Side-chain replacements in a nanobody against CutA

The target is the putative divalent ion tolerance protein CutA from Nitrobacteraceae.

Target sequence: MADDVCIVMTTVTTPEQAKALARAVVDARLAACAQTLPISSCYRWEGKVVEDGEQMILFKTRTDQFAVLEVLLLELHPYDTPEIIRLPVDGVGEKYRAWLMGEVG

Starting nanobody, numbered sequentially along the chain: QVQLQESGGGLVQAGGSLRLSCTTSGFTGPIRTLSWFRQAPGEEREFVGAIAVGLGFTDYADSVKGRFTISRDNAKNTFYLQMNSLKTEDTAVYYCAKADHPKGGRRVEHIAYWGQGTQVTVSS

Folding the sequences together gives this model.
Amino acid sequence: MADDVCIVMTTVTTPEQAKALARAVVDARLAACAQTLPISSCYRWEGKVVEDGEQMILFKTRTDQFAVLEVLLLELHPYDTPEIIRLPVDGVGEKYRAWLMGEVG
Amino acid sequence: QVQLQESGGGLVQAGGSLRLSCTTSGFTGPIRTLSWFRQAPGEEREFVGAIAVGLGFTDYADSVKGRFTISRDNAKNTFYLQMNSLKTEDTAVYYCAKADHPKGGRRVEHIAYWGQGTQVTVSS
């Protein structure tokens, strides 16, 4: 049951980019919900540790939609190498799941 | 070989307009974001604006919002910077630029490919 729901995670730079990408995905019915939050990132680039502020986007969607969602994200995403990660969902509240499954596809 | 080439710079009176072009070639994949930067004499390069091609989203530095517009042609090999209501403070060498940094092209440190630059001079 819960294995038919997943979270797909990506990051963008600005709140405006996050809003635009989230809107595009939800309008396409490839996620029921997109939630954004400001994050701090620390990573290596060209031999140095770099710190950036970013926006994380969490898409709540159906597992069977990941492949189509990934295609759309690769088409729209402002980064050349976007972070696109699917997180399995082990459990989800029944009312939320029913709503989610009806809003995707 | 990857190339970015700017054109369209020149001398213009304050209040006037110019359109810069950036022709791209040699990239193996689609350009997802193209940025414009500028550098006034004695200053560091500063971000002017960018276009995220997939979303059609444009983003601008506060100093140029409402006056500058970034677009691209249907063939996807040329990007434009339309500059209106030009001020003497806009005098600079203008560069188009592409990042190879995974997090975008708003900062000079993100940029892997620069054009040669085109001079814009705004006289009073």
């Amino acid at each position: 049951m819960a294995d038919d729901v997943c979270i797909v995670m990506t990051t963008v730079t600005t709140p405006e980019q996050a809003k635009a990408l989230a809107r595009a995905v939800v309008d396409a019915r490839l996620a029921a919900c997109a939630q954004t939050l400001p994050i701090s990132s620390c990573y290596r680039w060209e031999g140095k540790v770099v710190e950036d502020g970013e926006q994380m986007i969490l898409f709540k969607t159906r597992t069977d939609q990941f492949a189509v969602l990934e295609v759309l994200l690769l088409e729209l995403h402002p980064y050349d190498t976007p972070e696109i990660i699917r997180l399995p969902v082990d459990g989800v509240g029944e009312k939320y799941r029913a709503w989610l499954m009806g809003e995707v596809g | 070989q990857v190339q970015l080439q700017e054109s369209g710079g020149g001398l213009v009176q304050a209040g006037g307009s110019l359109r810069l072009s950036c022709t791209t070639s040699g990239f193996t994949g689609p350009i997802r974001t193209l940025s414009w930067f500028r550098q006034a004499p004695g200053e560091e390069r500063e971000f002017v604006g960018a276009i995220a091609v997939g979303l059609g989203f444009t983003d601008y530095a506060d100093s140029v919002k409402g006056r500058f517009t970034i677009s691209r042609d249907n063939a996807k090999n040329t990007f434009y910077l339309q500059m209106n209501s030009l001020k003497t403070e806009d005098t600079a060498v203008y560069y188009c630029a592409k990042a190879d940094h995974p997090k975008g092209g708003r900062r000079v440190e993100h940029i892997a490919y620069w054009g040669q630059g085109t001079q814009v001079t705004v006289s009073s």

All structures and outcomes here are computed predictions, and none has been confirmed by experiment.

Round 1. The replacements in the binder are L to I at position 55 in CDR2 and H to W at position 101 in CDR3. L55 rests on target A20, L21 and L76, while H101 touches target W45 and hydrogen bonds to Y43. The pair is expected to hurt, so the starting design remains the template. The model cannot place this variant reliably, leaving no contacts to explain the result.

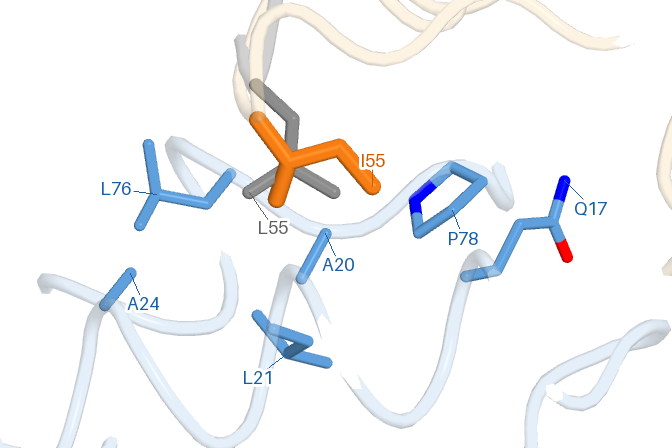
L to I at position 55, with the old side chain in gray, the new one in orange, and target residues including A20, L21 and L76 in blue. Here and below, any dashes link polar atoms that lie close in one sampled model; the discussion ignores those that don't recur across predictions.

Round 2. Next come R to Y at position 32 in CDR1 and G to I at position 54 in CDR2. R32 hydrogen bonds to the backbone of target L74, and G54 grazes target E75 and L76. This variant is less likely to bind, by the model, and is set aside. Its position on the target is too uncertain to suggest why.

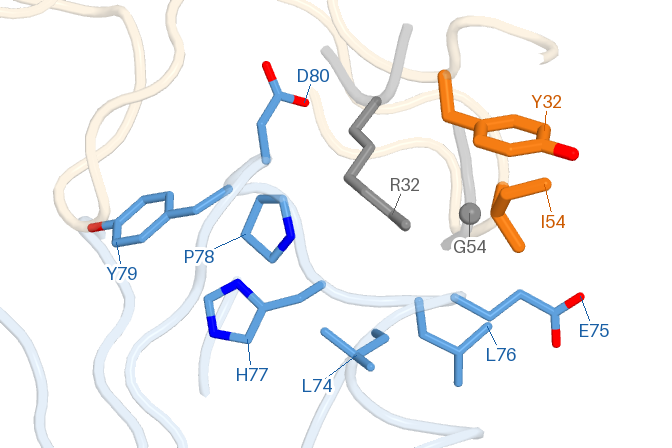
R to Y at position 32 and G to I at position 54, beside target L74 through D80.

Round 3. This round pairs R to K at position 32 with H to G at position 101. The arginine bonds to the target's L74 backbone, and the histidine lies against target Y43 and W45. The combination is predicted to be strongly advantageous and becomes the template. K32 bonds to the backbones of target L74 and E75 and touches Y79 and D80, while G101 makes backbone-to-backbone hydrogen bonds with target D80 and T81. Removing a side chain may let the main chains meet, though either replacement could account for the gain.

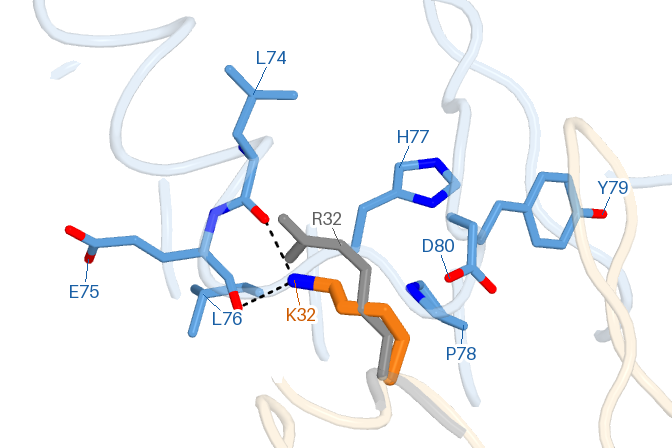
R to K at position 32, near target L74, E75, Y79 and D80.

Round 4. The binder takes F to D at position 57 in CDR2 and K to R at position 98 in CDR3. F57 leans on target E16 and Q17, and K98 forms a salt bridge with target D80. The changes are predicted to be tolerated, with no clear difference, and the template stays. R98 keeps the bridge, while D57 only skims the target, which suggests the aromatic ring is dispensable.

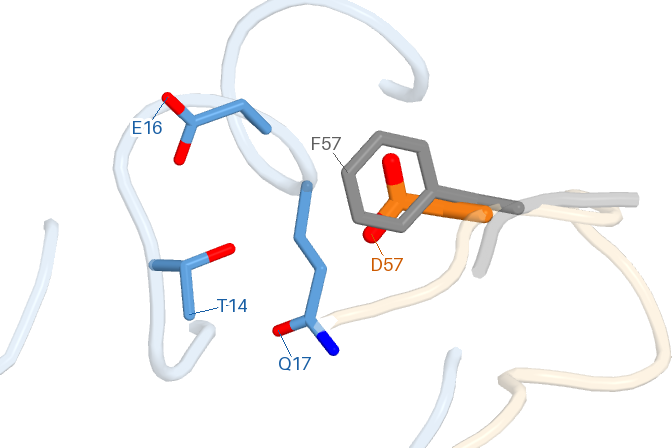
F to D at position 57, near target T14, E16 and Q17.

Round 5. Here the replacements are D to H at position 59 in CDR2 and K to L at position 103 in CDR3. D59 just reaches target T14, while K103 lies along target Y43 and W45 and pairs with E54. They are expected to hurt and are dropped. H59 settles against T14, and L103 keeps the aromatic contacts but cannot form a salt bridge. Binder R107 also loses its bridge to target D52, so lost charge pairing is a plausible cause.

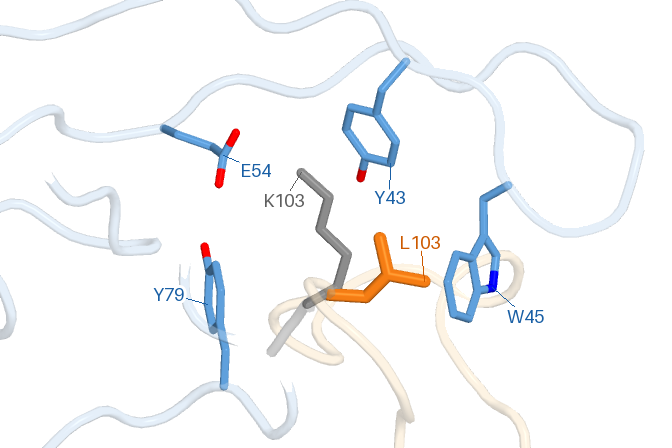
K to L at position 103, among target Y43, W45, E54 and Y79.

Round 6. This variant carries L to W at position 55 and G to F at position 104 in CDR3. L55 sits among target A20, L21, L76 and P78, and G104 brushes target T13 and Y79. It is far less likely to bind, by the model, and the template holds. The large rings may crowd the interface, but there is no dependable structure to check that against.

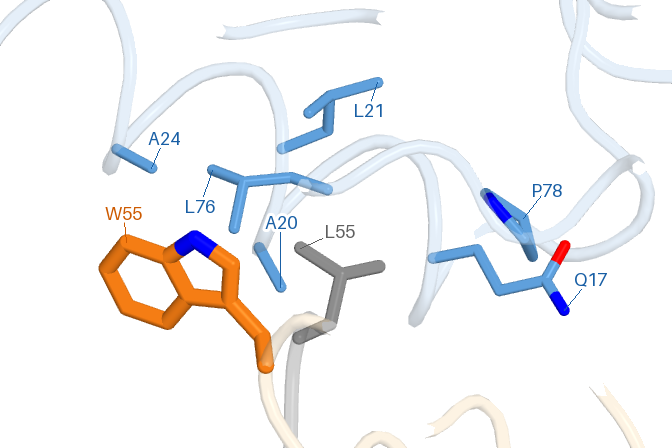
L to W at position 55, near target A20, L21, L76 and P78.

Round 7. The next pair is T to E at position 33 in CDR1 and R to Y at position 106 in CDR3. T33 bonds to the backbone of target P78, and R106 covers target T13 and T14. Together they are expected to help, and both enter the template. E33 hydrogen bonds to target Q17 and touches P78, while Y106 covers the same threonines. Binder K32 trades its bond to the target's E75 backbone for bonds at H77 and Y79. This rearranged polar network may explain the gain, though the replacements are not tested separately.

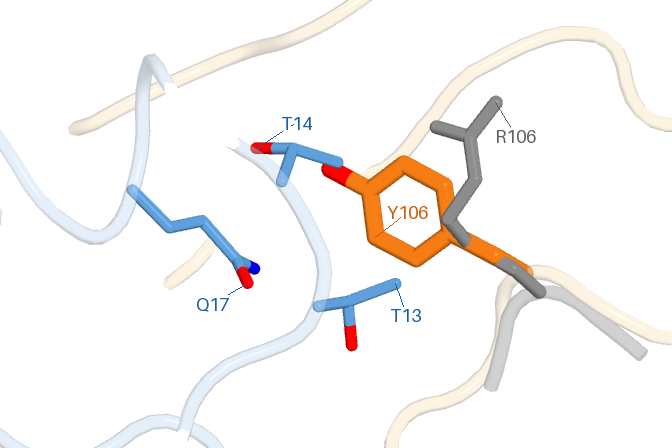
R to Y at position 106, near target T13, T14 and Q17.

Round 8. Two CDR3 neighbors change, P to E at position 102 and K to L at position 103. P102 contacts target W45 and T81, and K103 engages target Y43, W45 and E54. The result is predicted to be damaging and is not kept. Both new residues make only glancing contact, and binder H110 loses touch with W45. The loop probably misses the proline's stiffness, the lysine's charge, or both.

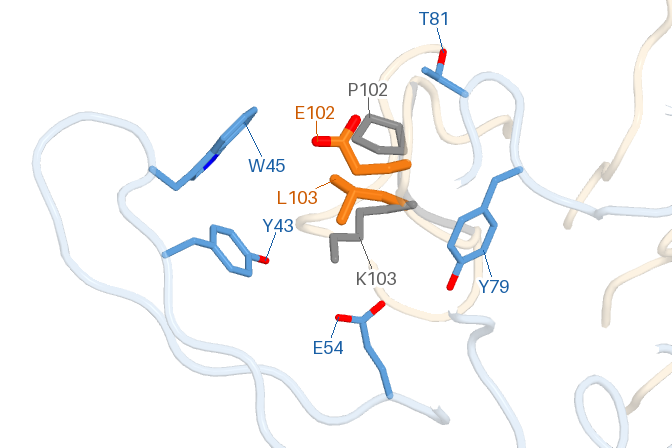
P to E at position 102 and K to L at position 103, near target Y43, W45, E54 and T81.

Round 9. The replacements are K to F at position 32 and G to W at position 54. K32 bonds to the target backbone at L74, H77 and Y79, while G54 lightly touches target E75 and L76. The pair is expected to hurt badly, so the template is unchanged. F32 rests on target P78 and D80, and W54 on L76. A phenyl ring cannot donate hydrogen bonds as lysine does, and the new packing apparently fails to compensate.

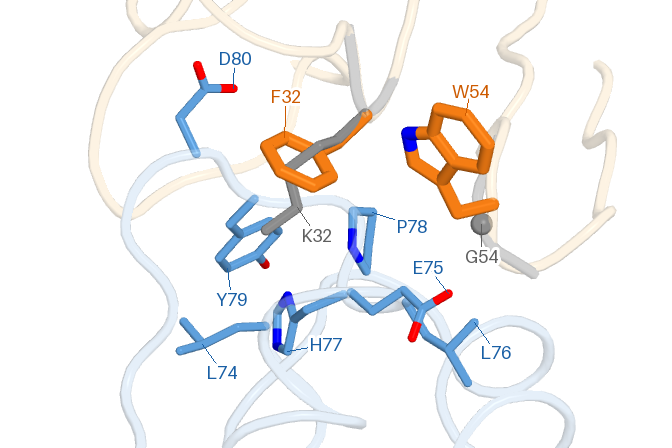
K to F at position 32 and G to W at position 54, beside target L74 through D80.

Round 10. CDR3 receives G to R at position 101 and R to Y at position 107. G101 pairs with the backbones of target D80 and T81, and R107 forms a salt bridge with target D52. By the model, this variant is less likely to bind, and it is discarded. R101 retains only the T81 bond, and Y107 merely grazes target T13. Losing either the D80 bond or the D52 bridge could be responsible.

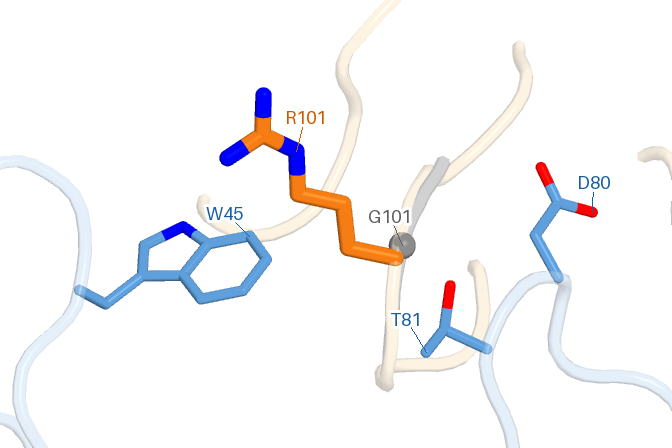
G to R at position 101, near target W45, D80 and T81.

Round 11. This round combines F to L at position 57 with K to R at position 103. F57 contacts target E16 and Q17, while K103 lies on target Y43 and W45 and bridges to E54. The combination is predicted to be advantageous and becomes the template. L57 adds contact with target A20. R103 keeps the lysine's partners and adds a hydrogen bond to Y43 and a salt bridge with target D52. Arginine's broad charged tip seems suited to spanning both acids, though L57 may share the credit.

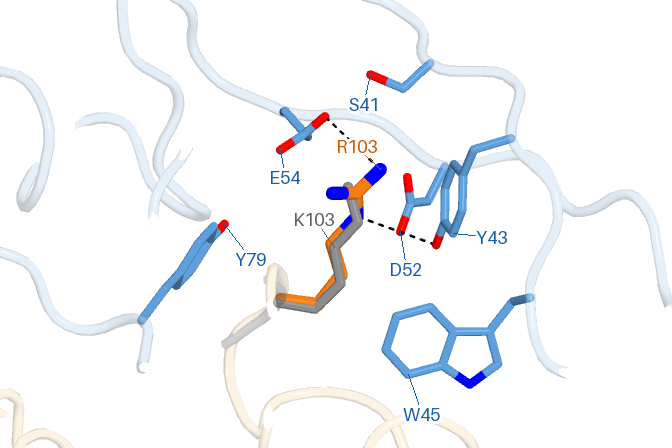
K to R at position 103, among target Y43, W45, D52 and E54.

Round 12. The binder now takes G to L at position 104 and R to Y at position 107. G104 skims target T13 and Y79, while R107 bonds to the target's E51 backbone and pairs with D52. These are predicted to be severely damaging and are dropped. L104 presses against target P78 and Y79, and Y107 finds no lasting partner. Binder K32 and E33 both lose their packing against P78, and E33 its bond to target Q17, suggesting that the leucine displaces CDR1.

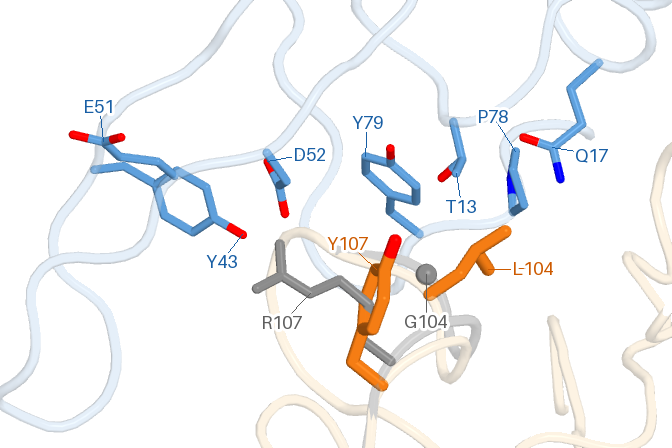
G to L at position 104 and R to Y at position 107, near target E51, D52, P78 and Y79.

Round 13. Next are K to G at position 32 and G to R at position 101. Both old residues bond to the target backbone, K32 at L74, H77 and Y79, and G101 at D80 and T81. The changes are expected to hurt, and the template stays. G32 hardly reaches the target, while R101 touches target W45 and forms a salt bridge with E46. That bridge seems a poor exchange for the lost backbone bonds.

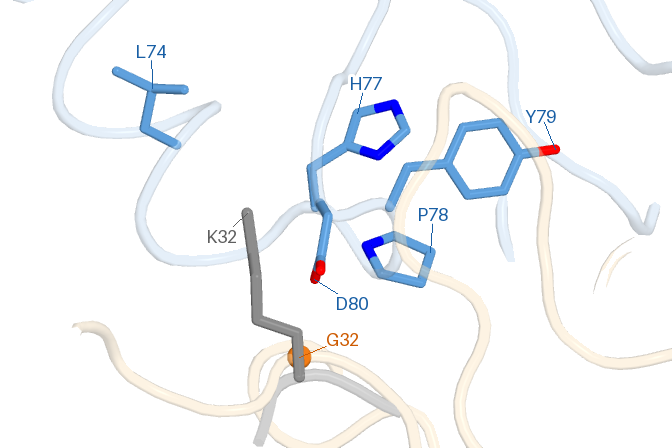
K to G at position 32, near target L74, H77, P78 and Y79.

Round 14. The pair here is K to V at position 98 and R to L at position 103. K98 forms a salt bridge with target D80, as R103 does with target D52 and E54. The variant is less likely to bind, by the model, and is not adopted. V98 has no stable contact, and L103 keeps only the packing against target Y43 and W45. Hydrophobic contact alone appears unable to replace the salt bridges.

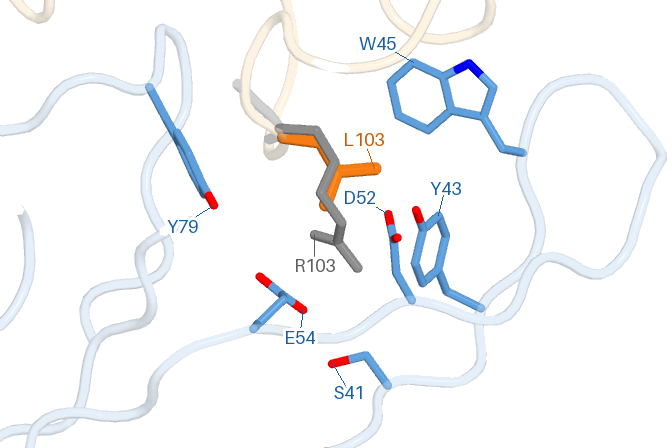
R to L at position 103, among target Y43, W45, D52 and E54.

Round 15. CDR2 receives L to K at position 57 and D to L at position 59. L57 lies against target E16, Q17 and A20, and D59 brushes target T14. The pair is predicted to be damaging and is set aside. K57 keeps only A20, and L59 rests on T14. Binder Y106 leaves T14 and takes over from binder E33 in bonding to Q17. Thinner packing on the target helix, or this reshuffling, may be the cost.

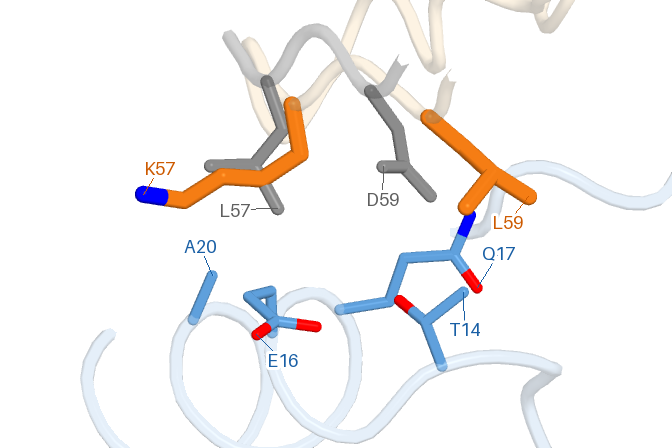
L to K at position 57 and D to L at position 59, near target T14, E16, Q17 and A20.

Round 16. The replacements are D to P at position 59 and R to E at position 103. D59 grazes target T14, and R103 engages target Y43, W45, D52 and E54. They are expected to hurt greatly, and neither is kept. P59 makes no steady contact. E103 still lies on the aromatic rings but brings a negative charge close to D52 and E54. Repulsion is the likely reason, although proline may also distort CDR2.

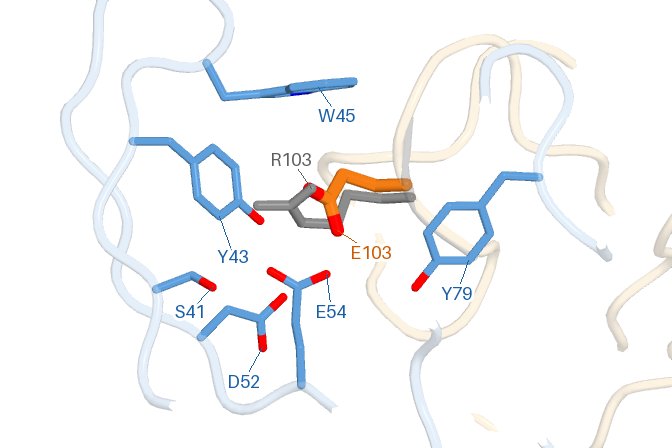
R to E at position 103, among target Y43, W45, D52 and E54.

The best design overall is the template from round 11, which is far more likely to bind than the start, by the model. It differs from the start at K32, E33, L57, G101, R103 and Y106, and its interface is predicted with confidence.

Final sequence: QVQLQESGGGLVQAGGSLRLSCTTSGFTGPIKELSWFRQAPGEEREFVGAIAVGLGLTDYADSVKGRFTISRDNAKNTFYLQMNSLKTEDTAVYYCAKADGPRGGYRVEHIAYWGQGTQVTVSS

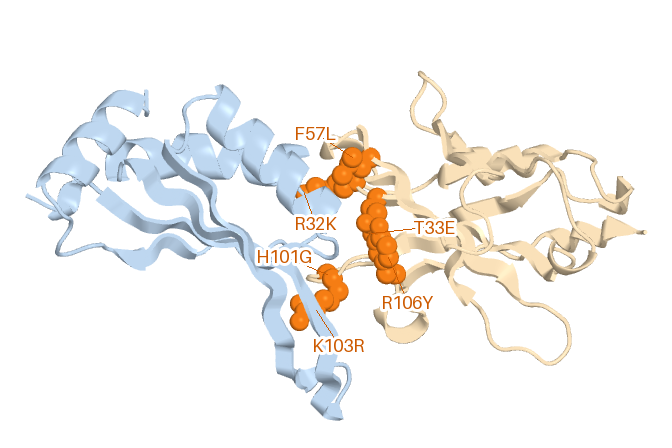
The whole final complex, with the target in pale blue, the binder in pale orange, and side chains that differ from the start as orange spheres.

Because the replacements come in pairs, preferences at single positions are inferences. The predictions favor positive binder side chains facing the target's acids: K98 at D80, R107 at D52, and R103 spanning D52 and E54 while lying on Y43 and W45. They also favor hydrogen bonds to the target backbone between L74 and T81, supplied by lysine at binder position 32 and glycine at 101. Binder leucines at 55 and 57 suit the helical surface around target A20, with support from binder E33 at target Q17, P102 at W45, and Y106 at T13 and T14. The predictions disfavor bulky residues in place of the binder's glycines at 54, 101 and 104, isoleucine or tryptophan at 55, loss of positive charge at 32, 98, 103 or 107, and especially an acid at 103.